Design review of a minibinder against the DUF4296 domain-containing protein from Ohtaekwangia

The starting design is a 67-residue minibinder with three helices, set against a largely helical site on the Ohtaekwangia DUF4296 domain-containing protein.

Target sequence: MTRGFKYYTTASVVTLFMTVVLSCSTKEKAPKEILEKEVMVKTIEEILLTEEKVNRLHLSTDSGKKVFDVLRGKVFKKTGIPDSVFANSMNYYMDHPKELEQIYTALVDSLNLKEQKASVRPTTQ

Starting design: MLDFSFDSSSLSSILSKLSALAIYARLIEKNGENKKEIAEEVLKKLKKNFGDGQFFFKDVFEKKKKQ

Here is the predicted structure of the unmutated complex.
């Protein structure tokens, strides 16, 4: 009976603890659901490059949007980033302007570095 | 992977669109209570400068405008 009490009480405490922990862990709004700034920088860069590819097709706005949405989905599939996780992360950074500025600065630095590398390769100059 | 995307005009276009993030961030820091109005103003500038060829930032700022 003492062991039976221990089992039921222990199971209840463990079950409650596990339920609370799992519920809190899955709803933690943790960094896990928010992509790191470095991941945001790489992902946004790739999405914007994709947008430029679509714009060069000279499609109507409606057709261009549909093609862009398909190709954006392929970016997420390639990187293993769910669309919803990216959307949530973007919303978080849009509400945190100092961190958003850091993402912007890193994007500009990355693109300027790539432009410098293109300028050093004398293909047209 | 990124072989075509680095001609100078594509980079210039991307950098110009990215300035929308900086403008938004600076305006929110100064007056974060007007997020919808700021998002609307930034979206207006994007449309003026790039027309309808701004799919990513249009989605981003439209969502903020509706919040």
């Amino acid at each position: 009976m003492t062991r039976g009490f221990k089992y039921y009480t222990t199971a209840s405490v463990v079950t409650l603890f596990m339920t609370v922990v799992l519920s809190c862990s899955t709803k933690e709004k943790a960094p896990k659901e928010i992509l790191e700034k470095e991941v945001m920088v790489k992902t946004i860069e790739e999405i914007l490059l994709t947008e430029e590819k679509v714009n060069r097709l000279h499609l109507s706005t409606d057709s261009g949007k549909k093609v862009f949405d398909v190709l954006r989905g392929k970016v997420f599939k390639k990187t293993g980033i769910p669309d919803s996780v990216f959307a949530n992360s973007m919303n978080y950074y849009m509400d945190h302007p100092k961190e958003l500025e850091q993402i912007y600065t890193a994007l500009v630095d990355s693109l300027n570095l790539k432009e410098q590398k293109a300028s050093v390769r004398p293909t047209t100059q | 992977m990124l072989d075509f995307s680095f001609d100078s005009s594509s980079l210039s276009s991307i950098l110009s669109k990215l300035s929308a993030l900086a403008i938004y961030a600076r305006l929110i820091e100064k007056n974060g209570e007007n997020k919808k109005e700021i998002a609307e103003e930034v979206l207006k500038k994007l449309k003026k400068n790039f027309g309808d060829g701004q799919f990513f930032f249009k989605d981003v700022f439209e969502k903020k405008k509706k919040q």

Binder helix 1 lays Ile14, Leu18 and Leu21 along a hydrophobic surface that includes target Leu48, Leu49, Leu100 and Tyr104. Helix 2 adds a salt bridge from Lys35 to target Asp95. Helix 3 rests Phe55 against target Gly64, Lys65 and Phe68, and Phe56 against target Ile44, Ile47, Leu48 and Phe86. The structures and binding effects described here are a model's predictions, presumably reasonable but not measured.

1. L21M+F61G+Q67Y lowers predicted affinity sharply relative to the start. Binder Met21 reaches beyond target Leu100 to Tyr104 and Leu107, but Gly61 gives up the packing on target Met94, and Tyr67 loses the hydrogen bond to target Asn91. Glycine may also loosen helix 3, though the three effects cannot be separated.

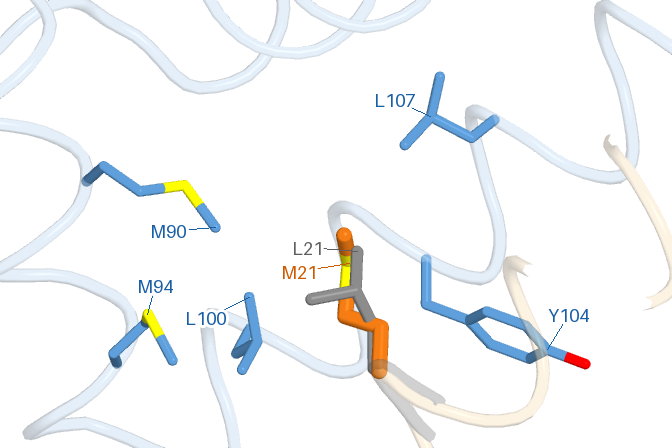
L21M with target Met90, Met94, Leu100, Tyr104 and Leu107, showing the old side chain in gray, the new one in orange and target residues in blue. The close-ups each come from a single predicted structure, whose polar contacts are dashed; only those that persist from model to model count as bonds in the text.

2. With L15K+A25I+E29L, predicted affinity rises over the start. Binder Lys15 trades contact with target Val108 for a hydrogen bond to Asn112 and a salt bridge to Glu115. The larger Ile25 covers target Leu100, Glu101 and Tyr104, while Leu29 lies against target Pro97 and Lys98. Fuller nonpolar packing and the new charge pair could each help. This becomes the best design so far.

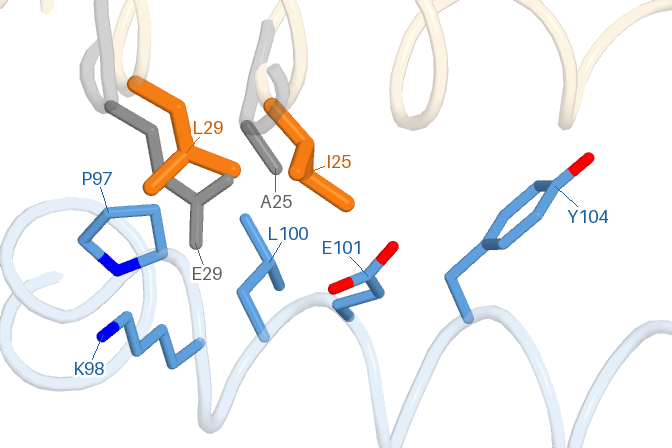
A25I and E29L beside target Pro97, Lys98, Leu100, Glu101 and Tyr104.

3. The predicted effect of L29A+F55W+F57Y is negative. Binder Ala29 no longer reaches target Pro97 or Lys98. Trp55 adds contact with target Val54 and Asn55, and Tyr57 stays on target Leu48, but several helix 1 contacts disappear, including Leu21 on target Leu100. A less closely seated helix 1 may outweigh anything the larger ring offers, and the variant is dropped.

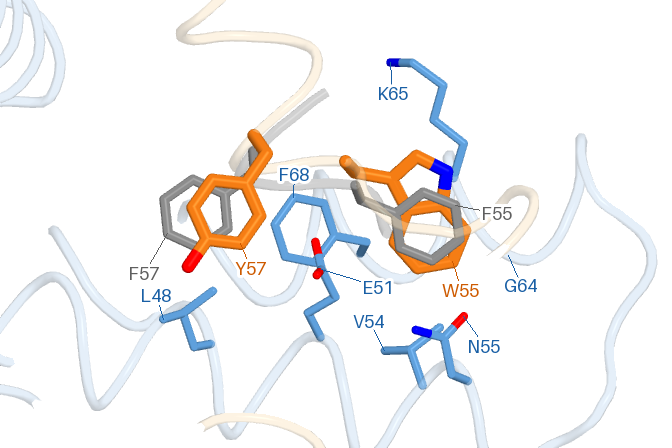
F55W and F57Y with target Leu48, Glu51, Val54, Asn55 and Phe68.

4. I14N+A22G+F55L brings a steep fall in predicted affinity. Where binder Ile14 sits snugly among target Leu48, Leu49, Glu52 and Leu111, polar Asn14 makes only glancing contact. Gly22 hardly reaches target Tyr104, and Leu55 loses target Gly64 and Lys65. All three mutations remove nonpolar contact, which probably underlies the fall. None is kept.

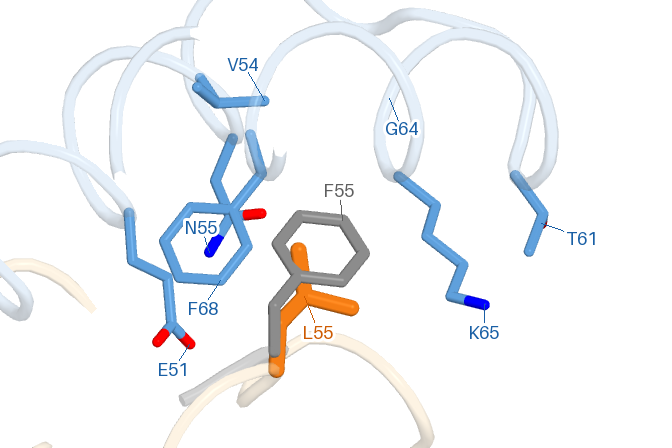
F55L near target Glu51, Gly64, Lys65 and Phe68.

5. For F6L+S10G+G53Q, the predicted effect is positive. Binder Leu6 keeps target Leu49 and Lys53 and adds Glu52, while Gln53 supplements the backbone hydrogen bond to target Asn55 with packing. Gly10 gives up a hydrogen bond to target Arg56, but binder Leu2 and Phe4 gain contacts with target Lys53, suggesting that the N-terminal loop settles closer. All three mutations carry forward.

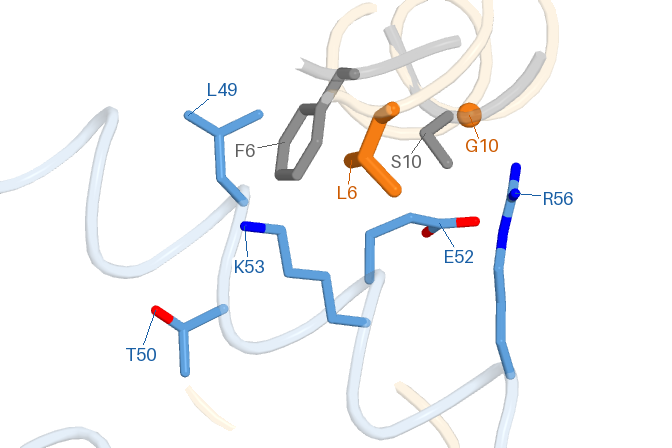
F6L and S10G with target Leu49, Glu52, Lys53 and Arg56.

6. L11Y+S13Q+Q54A raises predicted affinity. Binder Tyr11 retains the leucine's contacts with target Lys114 and Glu115 and extends to Leu49 and Ala118, so its ring may help by bridging two stretches of the target. Gln13 rests on target Glu52 where serine forms a hydrogen bond, and binder position 54 remains at the margin. The variant becomes the best design so far.

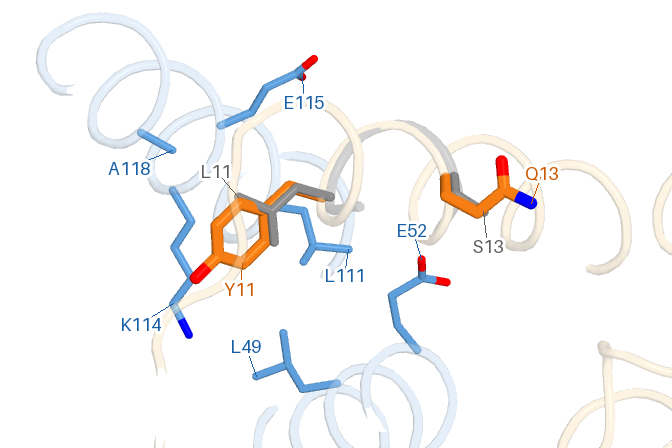
L11Y and S13Q with target Leu49, Glu52, Lys114, Glu115 and Ala118.

7. With D52H+Q53M+F56L, predicted affinity falls far below that of the best design so far. Binder Leu56 leaves the hydrophobic pocket that phenylalanine fills and lies against target Arg72. The preceding loop rearranges: Met53 moves onto target Ile47 and Leu48, and His52 onto target Gly64, Lys65 and Phe68. These contacts appear to be a poor substitute for the aromatic anchor, and the variant is set aside.

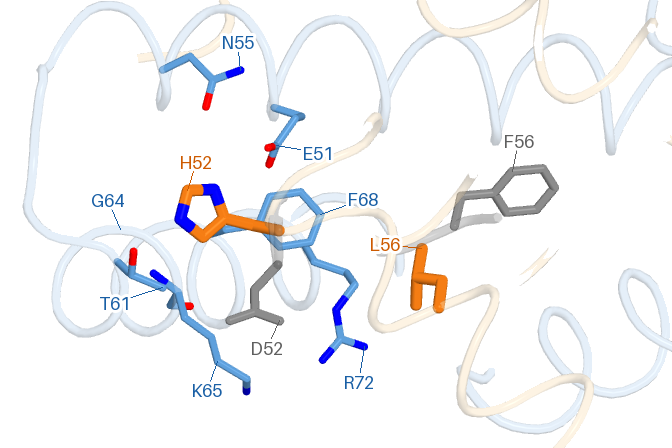
F56L and D52H with target Glu51, Lys65, Phe68 and Arg72, the old binder laid onto the new pose.

8. L21R+D52E+Q67M has a strongly negative predicted effect. Binder Arg21 contacts target Tyr104 instead of Leu100, bringing a charge to a largely nonpolar surface. Glu52 stays on target Thr61, while binder positions 64 and 67 both lose their hydrogen bonds to target Asn91. Either the charge or the lost bonds could be costly. The best design so far is unchanged.

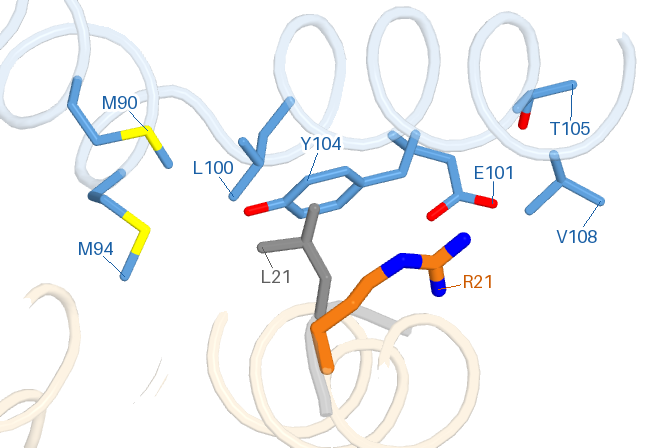
L21R among target Met90, Met94, Leu100 and Tyr104.

9. Under L18M+L21E+V60F, predicted affinity falls. Binder Met18 exchanges target Leu111 for Leu48, and Phe60 leaves target Met94 for Phe86 and Ala87 while keeping Met90. Glu21 still touches target Leu100, but a carboxylate probably pays a price for shedding water there, so a retained contact need not be a favorable one. These mutations are not adopted.

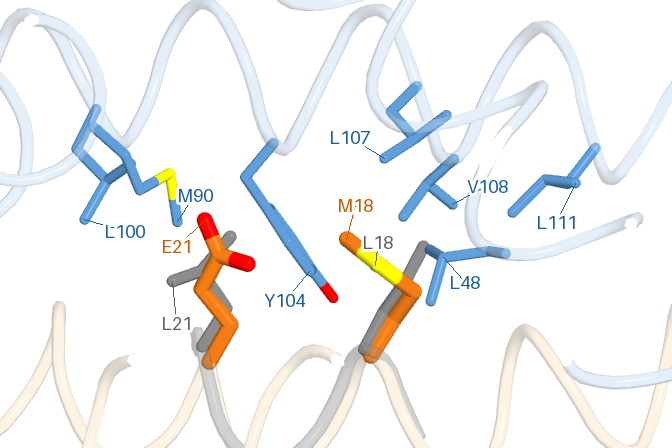
L18M and L21E with target Leu48, Leu100, Tyr104, Leu107 and Leu111.

10. L18I+L29I+F57L leaves predicted affinity about level. Binder Ile18 keeps target Tyr104 and Leu107 but loses Val108 and Leu111. Ile29 sits on target Pro97 as leucine does, and Leu57 loses steady contact with target Leu48. These positions seem to tolerate some hydrophobic exchange, even with less packing, but the variant does not replace the best design so far.

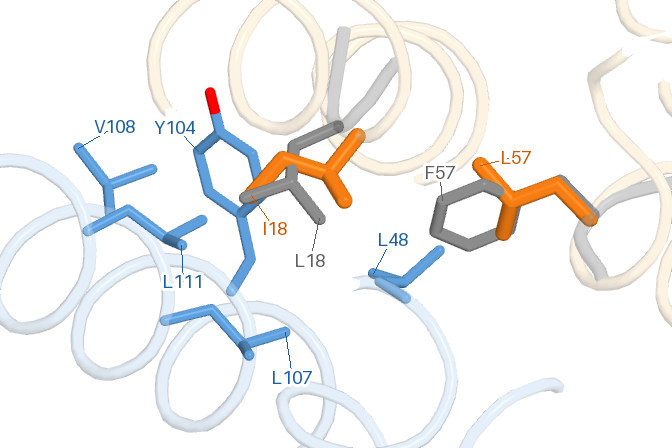
L18I and F57L with target Leu48, Tyr104, Leu107, Val108 and Leu111.

11. For L21A+F55Q+V60P, predicted affinity drops greatly. The binder can no longer be placed reliably, so there are no new contacts to interpret. The replaced side chains cover target Leu100, Phe68, Met90 and Met94, among others. Losing that cover is a plausible cause, as is distortion of helix 3 by proline. The variant is discarded.

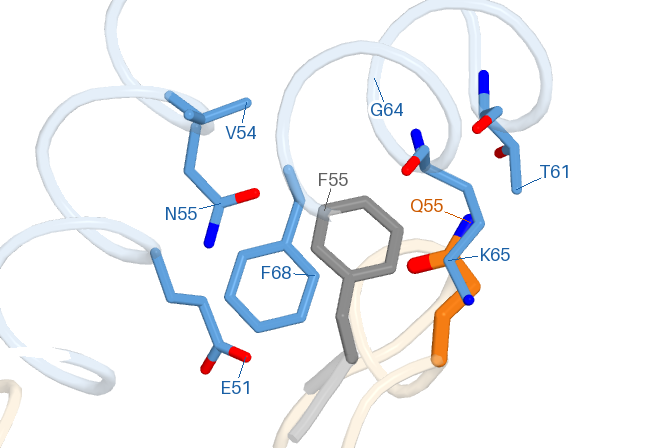
F55Q with target Glu51, Gly64, Lys65 and Phe68, the variant laid onto the earlier design's pose.

12. The predicted effect of D7E+S12R+Q53D is roughly neutral. Binder Glu7 preserves the salt bridge to target Arg56, and Asp53 preserves the backbone hydrogen bond and packing at target Asn55. Arg12 adds a salt bridge to target Glu115 with no evident net benefit, perhaps because binder Lys15 already pairs with that residue. Nothing carries forward.

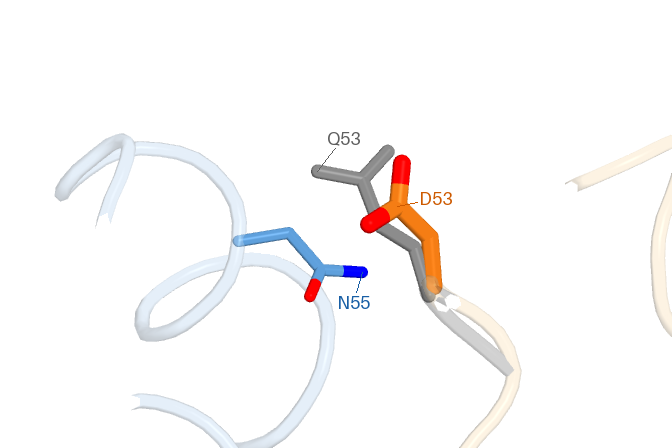
Q53D beside target Asn55.

13. With K15L+A54F+F55Y, predicted affinity holds about steady. Binder Leu15 gives up the polar bonds to target Asn112 and Glu115 but regains Val108, possibly an even trade. Phe54 only grazes target Glu51 despite its size, and Tyr55 reproduces the phenylalanine's contacts, suggesting that either ring fits. The best design so far stands.

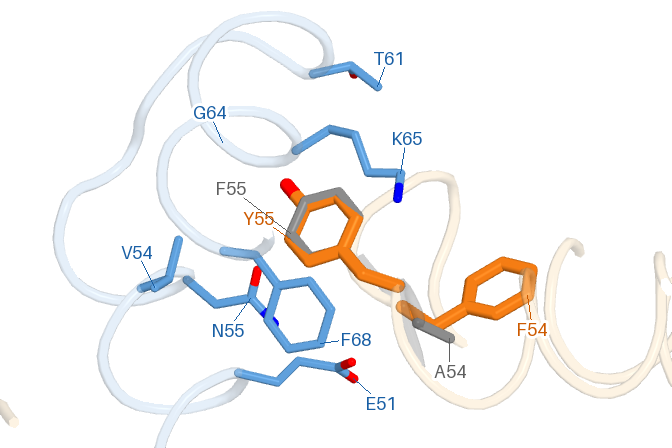
F55Y and A54F with target Glu51, Gly64, Lys65 and Phe68.

14. L6Q+K17E+D52F sends predicted affinity sharply down. Binder Lys17 forms salt bridges with target Glu51 and Glu52, whereas Glu17 faces them with a like charge and probably repels them. Gln6 loses the packing on target Glu52, Lys53 and Arg56. The binder also shifts, with Phe52 entering the pocket previously held by its own Phe56. The variant is not retained.

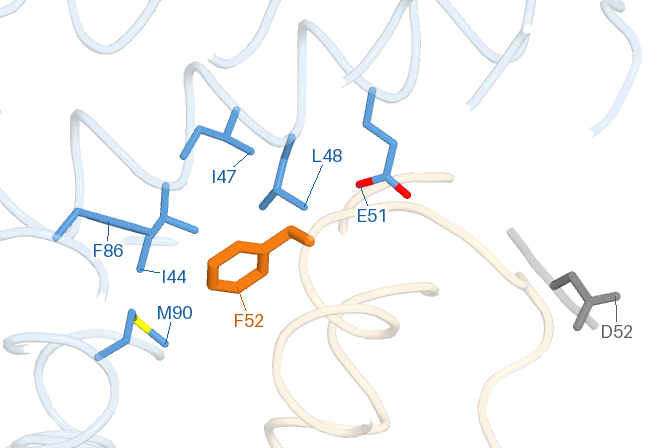
D52F with target Ile44, Ile47, Leu48 and Met90, the old binder laid onto the new pose.

15. F56K+K63I+K64D has a large negative predicted effect. Binder Lys56 touches only target Glu51, abandoning a hydrophobic pocket that is unlikely to suit its charge. Asp64 loses both the hydrogen bond to target Asn91 and the salt bridge to target Asp95. New packing of Ile63 on target Met94 apparently cannot compensate, and the mutations are left out.

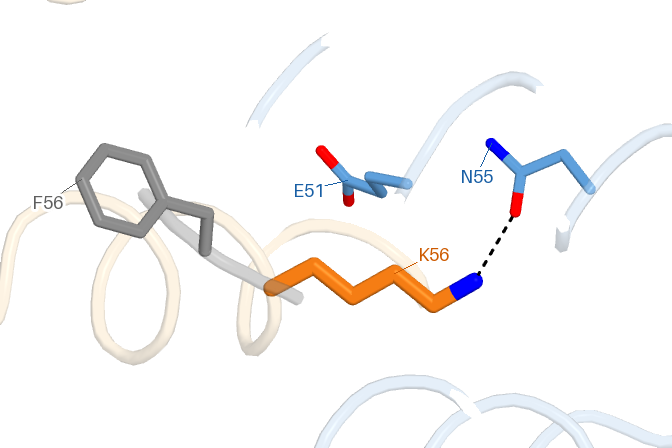
F56K with target Glu51 and Asn55, the old binder laid onto the new pose.

16. With D7G+I14Y+F55S, predicted affinity falls a long way. No dependable placement of the binder emerges, so any explanation rests on the old contacts. Gly7 cannot form the salt bridge to target Arg56, Ser55 has no ring to lay against target Phe68, and Tyr14 may be too bulky for the space among target Leu48, Leu49 and Leu111. None is carried forward.

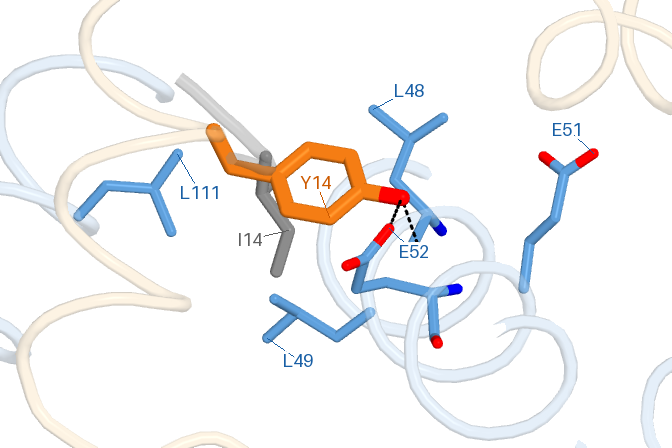
I14Y with target Leu48, Leu49, Glu51, Glu52 and Leu111.

The best design overall is variant 6, with predicted affinity far above the start and a confidently modelled interface. Relative to the starting design, it carries F6L+S10G+L11Y+S13Q+L15K+A25I+E29L+G53Q+Q54A.

Final design: MLDFSLDSSGYSQIKSKLSALAIYIRLILKNGENKKEIAEEVLKKLKKNFGDQAFFFKDVFEKKKKQ

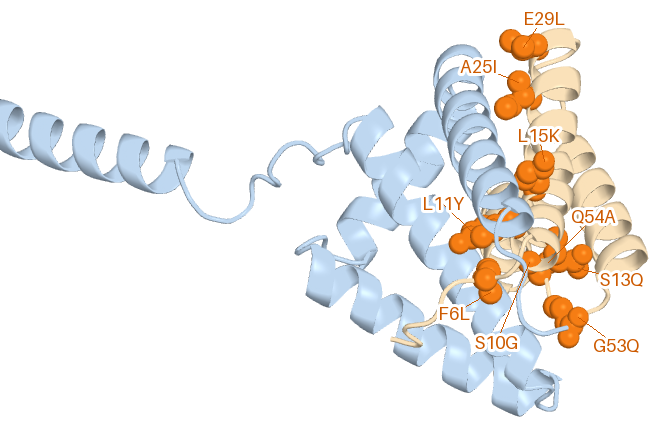
The whole final complex, with the target in pale blue, the binder in pale orange and side chains that differ from the start as orange spheres.

The predictions favor a binder with a hydrophobic face on helix 1 and two aromatic anchors at the start of helix 3. Because every variant combines mutations, the preferences at single positions are inferences. Binder position 56 favors phenylalanine in the pocket of target Ile44, Ile47, Leu48 and Phe86. Position 55 favors phenylalanine or tyrosine against target Gly64, Lys65 and Phe68, and both anchors form backbone hydrogen bonds to target Glu51.

Along helix 1, the favored pattern is Ile14 by target Leu48 and Leu49, leucine or isoleucine at 18 by target Tyr104 and Leu107, and Leu21 on target Leu100. Binder Tyr11, Ile25 and Leu29 extend this face, and each belongs to a variant with higher predicted affinity. Around it, the favored designs keep an acidic residue at 7 for target Arg56, Lys17 for target Glu51 and Glu52, and Lys64 and Gln67 near target Asn91 and Asp95. They also keep Val60 and Phe61 on target Met94. Binder positions 15 and 54 appear more permissive.

The predictions argue against charge at binder positions 21 and 56, charge reversal at 17 or 64, nonaromatic replacements for either anchor, and polar or bulky residues at 14. They also disfavor glycine or proline in place of helical residues that pack against the target. Large hydrophobic side chains at binder positions 52 and 53 call for caution, since they may compete with the anchors for the same pocket.